An aspartate on a strand of the target, a Rieske domain-containing protein from an Acidobacteriota bacterium, sat where the VH and VL loops of an antibody Fv converged. The binding outcomes and structures described here were all computed, and none was measured in an assay.

Target sequence: MAGNYQELQAKMTWFKAATLDQLKERKKALVCIQGLDILIVYDSGTVHALENICSHEDASLFEGCIEGDDILCPLHSWRFNYKTGSCLTGDDFDLPVYKTKIVNNTIWVDVEE

Starting Fv: VH: QVQLVQSGAEVKKPGSSVKVSCKASGGTFSGLGISWVRQAPGQGLEWMGWINPSRGKTNYAQKFQGRVIITADESSNTAYMELNSLKSEDTAVYYCAKPDTVEIFGGRRTSIYGLAIWGQGTMVTVSS VL: DIVLTQTPLSLPVSLGDQASISCRSSQSLDNIFIANPIHWYLQKPGQSPKLLIYKVSFRLSGVPDRFSGSGSGTDFTLKISRVEAEDLGVYFCSQSSYSPPSTFGAGTKLELK

Predicted complex (target, then binder):
């Protein structure tokens, strides 16, 4: 019976986002999963997923620039670490991040409510 | 609640230019920019172009390339659309419109990519 | 350029009917690197267009649940389960994302028989 249960993973809903090969070439992608706009960033064999909406004034971070471990908002250059969601420019502006995994060249993102 | 308020109706002669303003009130500009859309009497909607006010980045529909100039003044929260070399076929209502952001669940937000907020429209009549 | 083809261009109905409007894209809209979702608008005579549904299927706040959107790839549909007098007008589909270009379908006039 244990093998027939979906443990609490029914609440951790994984969705296909992209292939690793596609993301390596372009470094970032914007995907819509369950109505959410999720920014996916490739970094040296790992992938990171975070909210695409800049917490300062709602610009799309996908339009921004990547500098090291940070993504810069295109509107006012607010800076976010894309691995942790931490805002480096202002207090209390951190962004949600999402768990990711890579399975057979497919990137999956966990959208948990 | 951001509202878009446009300048008043205009009557123009062929060969002249028109400049329509669109002021955002009740908030600042969205980071997703502002579009201009026109509608000739009895016709459908026609996207003309777009500007990101903070960076001055523009994109124009091919039909209007060379005749339309879209600008913005971020400090006054105002965008402008100028259409040159007017013809009678340019008689239309001109709208500015923008996307919005919404909260879905758990405090998470997403951008509506559709044009959620529309100005009231500006009638431009081109007649000899 | 993405071309959107709406059918029908005119849809005569009686109040209480179900209505269905098709929007077909010249290219697939399943692009994960540039989100080009379909949106639906209603324009009543003398009014600005009003957004009803964004990202294919999500109703804007205040839009009645008798409106539903669906589709993927190239084929998208707006349905009205029971038409009311306030639903009469011209419906446009469009495609747009966080950045240009955008396009509109030609419109479908929902009118009384």
């Amino acid at each position: 019976m244990a093998g027939n249960y979906q443990e609490l993973q029914a609440k951790m809903t994984w969705f296909k986002a992209a292939t690793l090969d596609q993301l390596k070439e372009r470094k970032k992608a914007l995907v819509c999963i369950q109505g959410l706009d999720i920014l996916i960033v490739y970094d040296s064999g790992t992938v990171h997923a975070l909210e695409n909406i800049c917490s300062h004034e709602d610009a799309s971070l996908f339009e921004g620039c990547i500098e090291g471990d940070d993504i810069l908002c295109p509107l006012h250059s607010w800076r976010f670490n894309y691995k942790t969601g931490s805002c480096l420019t202002g207090d209390d502006f951190d962004l949600p991040v999402y768990k990711t995994k890579i399975v057979n060249n497919t990137i999956w993102v966990d959208v948990e409510e | 609640q951001v509202q878009l308020v446009q300048s008043g109706a205009e009557v123009k002669k062929p060969g002249s230019s028109v400049k329509v303003s669109c002021k955002a009130s009740g908030g600042t500009f969205s980071g997703l920019g502002i579009s201009w859309v026109r509608q000739a009497p009895g016709q459908g909607l026609e996207w003309m172009g777009w500007i990101n006010p903070s960076r001055g980045k523009t994109n124009y529909a091919q039909k209007f390339q060379g005749r339309v100039i879209i600008t913005a003044d971020e400090s006054s929260n105002t965008a402008y659309m100028e259409l040159n070399s007017l013809k009678s076929e340019d008689t239309a209502v001109y709208y500015c419109a923008k996307p919005d952001t919404v909260e879905i669940f758990g405090g998470r937000r997403t951008s509506i990519y559709g044009l959620a907020i529309w100005g009231q429209g500006t009638m431009v009549t081109v007649s000899s | 350029d993405i071309v959107l083809t709406q059918t029908p261009l005119s849809l005569p109905v009686s109040l209480g009917d179900q209505a269905s409007i098709s929007c077909r894209s010249s290219q697939s809209l399943d692009n994960i690197f540039i989100a080009n979702p379909i949106h639906w608008y209603l324009q009543k005579p003398g009014q600005s267009p009003k957004l009803l549904i964004y990202k294919v299927s999500f109703r804007l706040s205040g839009v009645p649940d008798r409106f539903s959107g669906s589709g993927s790839g190239t084929d998208f549909t707006l349905k009205i389960s029971r038409v009311e007098a306030e639903d009469l007008g011209v419906y446009f589909c469009s495609q747009s994302s966080y950045s240009p270009p955008s396009t509109f379908g030609a419109g479908t006039k929902l009118e009384l028989k």

Numbering runs sequentially along each chain, and binder residues carry the label VH or VL. In the starting model, that aspartate, Asp37, accepted hydrogen bonds from CDR-H3 and formed a salt bridge with VL Lys55.

## Candidate 1: VH Y113H

VH Tyr113, in CDR-H3, lay against the target's Asp37 and hydrogen-bonded to it. With histidine there, predicted affinity rose, and the candidate became the current lead. Histidine kept both interactions, while VL Tyr98 gained a hydrogen bond to Asp37. The smaller ring may have left more room around the carboxylate.

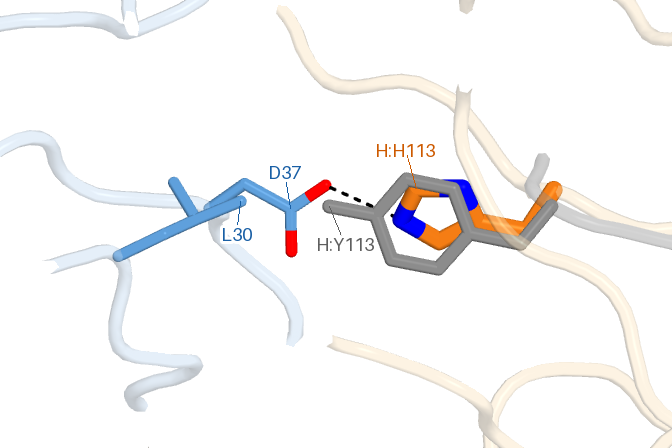
VH Y113H beside Leu30 and Asp37, with the old side chain gray, the new one orange and target residues blue. Dashes in these pictures mark polar contacts in a single prediction; the discussion ignores those that don't recur across predictions.

## Candidate 2: VH I104L/VL A35P

VH Ile104 rested on the target's Gly35 and Leu36, while VL Ala35, in CDR-L1, only grazed Leu30. The pair was predicted to improve binding and was carried forward. Leucine kept the same partners, whereas proline lay along target Leu30, Val31 and Cys32, and VL Phe33 gained a backbone hydrogen bond with Leu30. Proline may have steadied the loop against this strand, but neither substitution was tried alone.

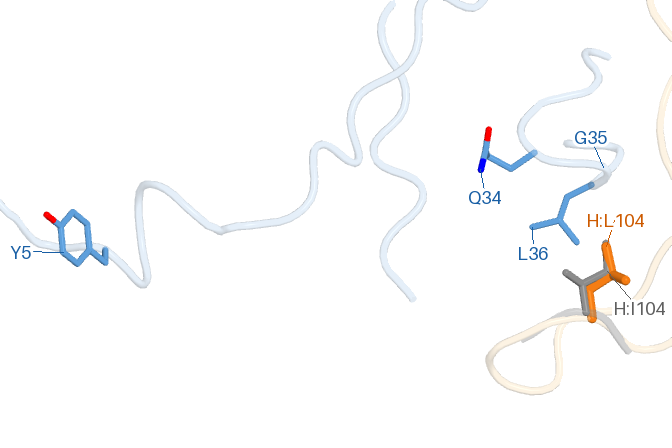
VH I104L near target Gln34, Gly35 and Leu36.

## Candidate 3: VH S54G

VH Ser54, in CDR-H2, touched the target's Leu75. Predicted affinity was essentially unchanged with glycine, and the current lead stood. The contact almost vanished, suggesting that a small polar side chain had gained little from this hydrophobic neighbor.

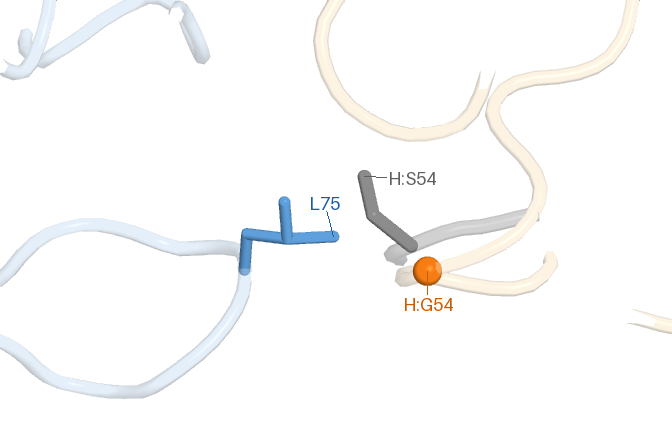
VH S54G beside target Leu75.

## Candidate 4: VH R109Y/VL F33K

VH Arg109 formed a salt bridge with the target's Asp58 and a backbone hydrogen bond to Glu51. VL Phe33 lay against target Gln22, Arg26 and Ala29. Together the substitutions were expected to hurt badly and were discarded. No reliable bound structure emerged. Losing the salt bridge or placing a positive charge near Arg26 could each have been responsible.

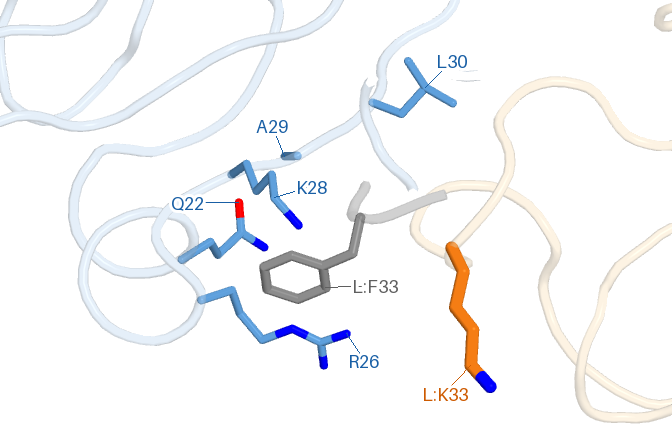
VL F33K, laid onto the earlier design's pose, near target Gln22, Arg26, Lys28, Ala29 and Leu30.

## Candidate 5: VH R55L/H113Y

In the current lead, VH Arg55 touched the target's Pro74 and paired with Glu63, while VH His113 hydrogen-bonded to Asp37. Predicted affinity fell, so neither substitution was kept. Leucine traded the salt bridge for nonpolar contact with Pro74 and Leu75, and tyrosine still bonded to Asp37. Since histidine had already outperformed tyrosine, the loss could not be assigned to the leucine alone.

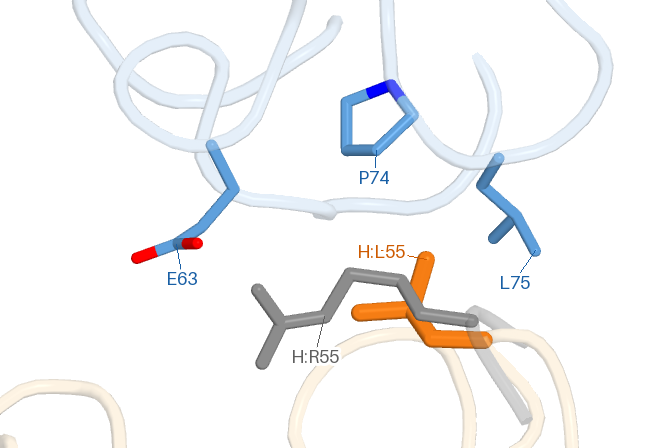
VH R55L near target Glu63, Pro74 and Leu75.

## Candidate 6: VH S111Y

VH Ser111 only brushed the target's Asp37 and Ile53. Tyrosine was predicted to impair binding severely and was dropped. It did reach target Ile53 and hydrogen-bond to the backbone of Asp58, Ala59 and Ser60. However, VH Thr101 lost its hydrogen bond to Asp58, and VH Arg55 its salt bridge. The bulky ring probably made its contacts by displacing better ones.

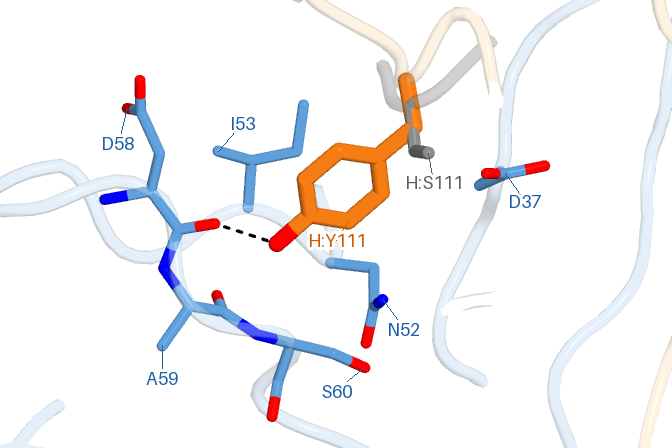
VH S111Y among target Asp37, Ile53, Asp58, Ala59 and Ser60.

## Candidate 7: VL F33V

VL Phe33 spanned the target's Gln22, Arg26 and Ala29, with its backbone bonded to Leu30. Valine was expected neither to help nor to hurt, and was not adopted. It retained the Arg26 contact and the backbone bond, so the aromatic ring appeared dispensable.

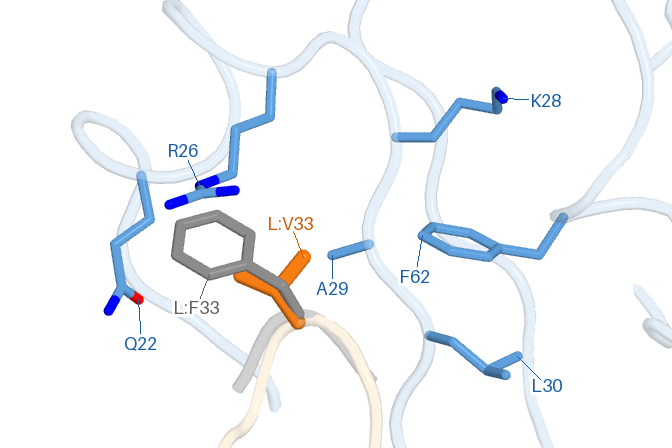
VL F33V near target Gln22, Arg26, Ala29 and Leu30.

## Candidate 8: VL Y98H

VL Tyr98, in CDR-L3, touched the target's Leu30, Ile53 and Ser60 and hydrogen-bonded to Asp37 and Asn52. Histidine left predicted affinity about level, and tyrosine stayed. The new ring lay against target Leu30, Phe62 and Glu63 without those hydrogen bonds. Either the new packing compensated or the bonds had been worth little.

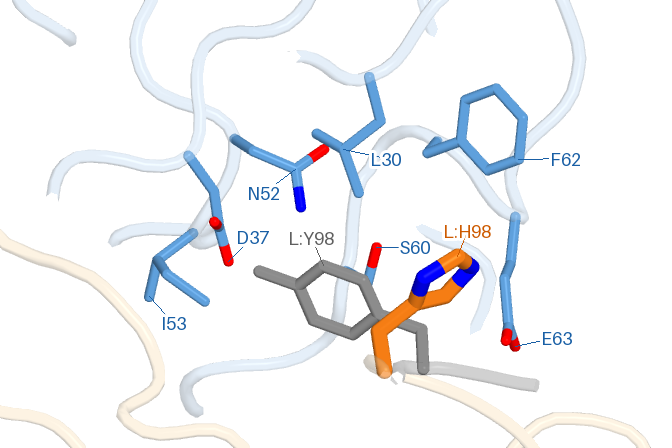
VL Y98H among target Leu30, Asp37, Asn52, Phe62 and Glu63.

## Candidate 9: VH H113R

VH His113 sat against the target's Asp37 and hydrogen-bonded to it. Arginine made no appreciable difference to predicted binding, so the current lead held. It formed a salt bridge with Asp37, but VH Arg55 lost its own, and VL Pro35 lost contact with target Val31 and Cys32. Gains and losses may have canceled.

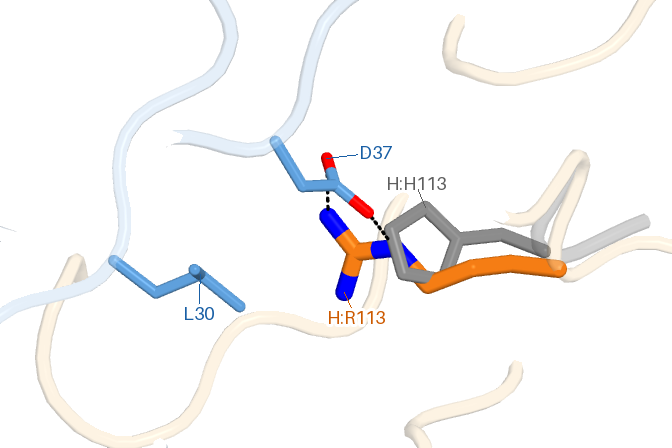
VH H113R beside target Leu30 and Asp37.

## Candidate 10: VH T110S/VL S99T

VH Thr110 rested on the target's Leu36 and hydrogen-bonded to both the backbone and side chain of Asp37. VL Ser99 scarcely reached Glu63. The combination was expected to hurt and was set aside. Both new residues kept their predecessors' contacts, and serine added a bond to the target's Gly35 backbone, so local contacts did not explain the result. Elsewhere, the bonds from VH Thr101 to Asp58 and VH Arg55 to Glu63 disappeared.

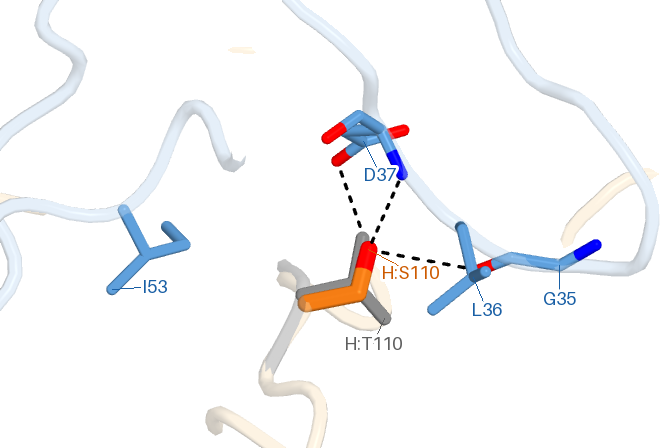
VH T110S near target Gly35, Leu36, Asp37 and Ile53.

## Candidate 11: VH T110R

VH Thr110 held the target's Asp37 through short-range hydrogen bonds, next to Leu36. With arginine, predicted affinity fell sharply, and threonine was retained. The complex could not be modeled with confidence. Despite its complementary charge, arginine was probably too long for a position so close to the target's backbone.

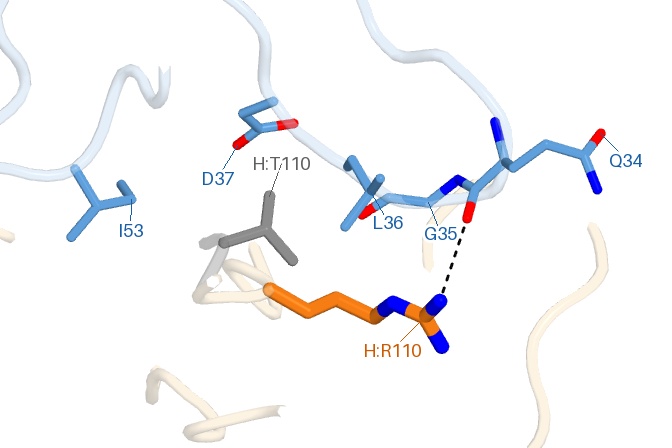
VH T110R near target Gly35, Leu36 and Asp37.

## Candidate 12: VL K55R

VL Lys55, in CDR-L2, touched the target's Cys32, hydrogen-bonded to the Gly35 backbone and paired with Asp37. Arginine was predicted to impair binding greatly and was rejected. Only the salt bridge survived, and VH Thr110 lost its bond to the Asp37 side chain. The broad guanidinium group apparently could not fit where lysine's compact tip had.

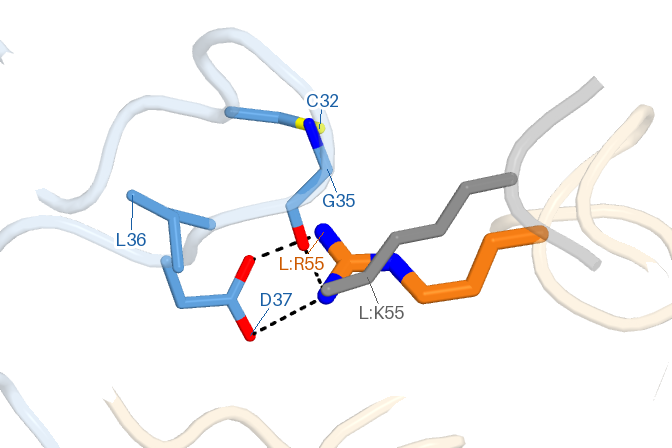
VL K55R near target Cys32, Gly35 and Asp37.

## Candidate 13: VH I112S

VH Ile112, in CDR-H3, had no persistent contact with the target. Serine was expected to help, and this candidate became the current lead. It made no steady contact either, and some contacts elsewhere lapsed, including the VL Phe33 backbone bond. The interface did not account for the gain, though an effect on loop conformation was possible.

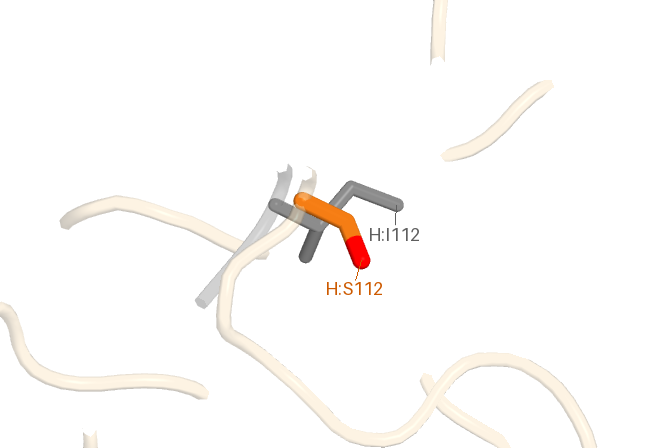
VH I112S, with no target residue close enough to be drawn.

## Candidate 14: VL L60A

VL Leu60, in CDR-L2, likewise lacked any lasting target contact. Predicted affinity held steady with alanine, which was not carried forward. Alanine also stayed clear of the target, consistent with a position outside the interface.

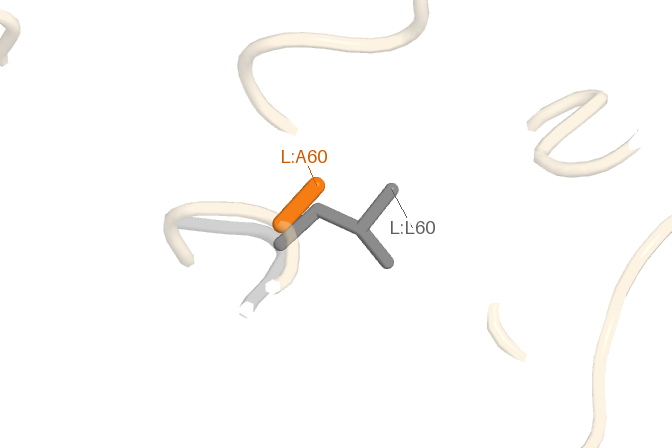
VL L60A, with no target residue near enough to show.

## Candidate 15: VH T101L

VH Thr101, in CDR-H3, lay against the target's Asp58 and hydrogen-bonded to it. A large fall in predicted affinity followed, leaving the current lead in place. Leucine touched target Ile53 instead, and VH Arg108 lost its contacts with target Pro96 and Tyr98. Nonpolar packing was presumably a poor exchange for a hydroxyl that satisfied the carboxylate.

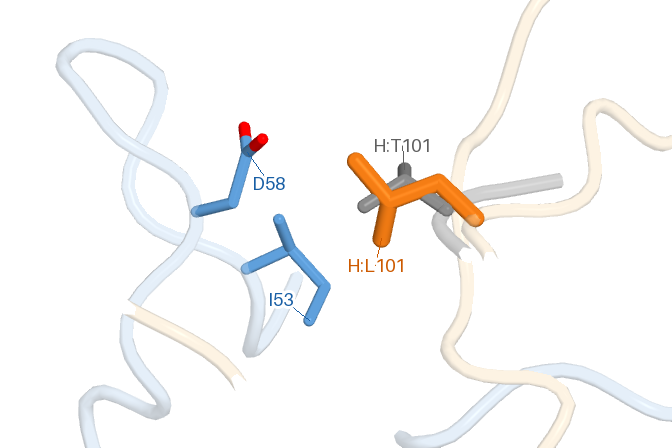
VH T101L beside target Ile53 and Asp58.

## What the predictions favor

The best design was candidate 13, carrying VH I104L/I112S/Y113H and VL A35P. Its interface was modeled confidently, and its predicted binding was far better than that of the starting Fv.

Final Fv: VH: QVQLVQSGAEVKKPGSSVKVSCKASGGTFSGLGISWVRQAPGQGLEWMGWINPSRGKTNYAQKFQGRVIITADESSNTAYMELNSLKSEDTAVYYCAKPDTVELFGGRRTSSHGLAIWGQGTMVTVSS VL: DIVLTQTPLSLPVSLGDQASISCRSSQSLDNIFIPNPIHWYLQKPGQSPKLLIYKVSFRLSGVPDRFSGSGSGTDFTLKISRVEAEDLGVYFCSQSSYSPPSTFGAGTKLELK

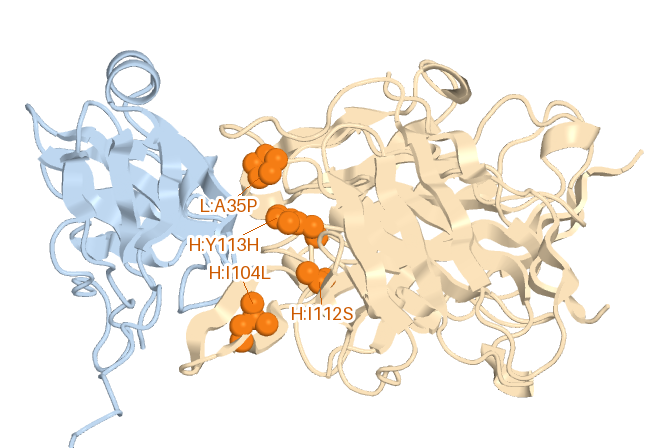
The final complex, with the target pale blue, the binder pale orange and side chains that differ from the start as orange spheres.

The predictions favored closely fitted polar partners for the target's two aspartates. Asp37 was best served by threonine at VH 110, lysine at VL 55, and histidine or arginine at VH 113. Asp58 was held by the hydroxyl of VH Thr101 and the charge of VH Arg109, although the latter was never changed alone. Around them, VH Leu104, Phe105 and Arg108 covered target Leu36, and VH Arg55 paired with Glu63.

Serine was favored at VH 112 for reasons the contacts did not reveal, while VH 54 and VL 33, 60 and 98 tolerated smaller side chains. The predictions argued against added bulk at VH 110 or 111, arginine at VL 55, and a hydrophobic replacement at VH 101. Near these aspartates, fit appeared to matter more than extra charge or extra contacts.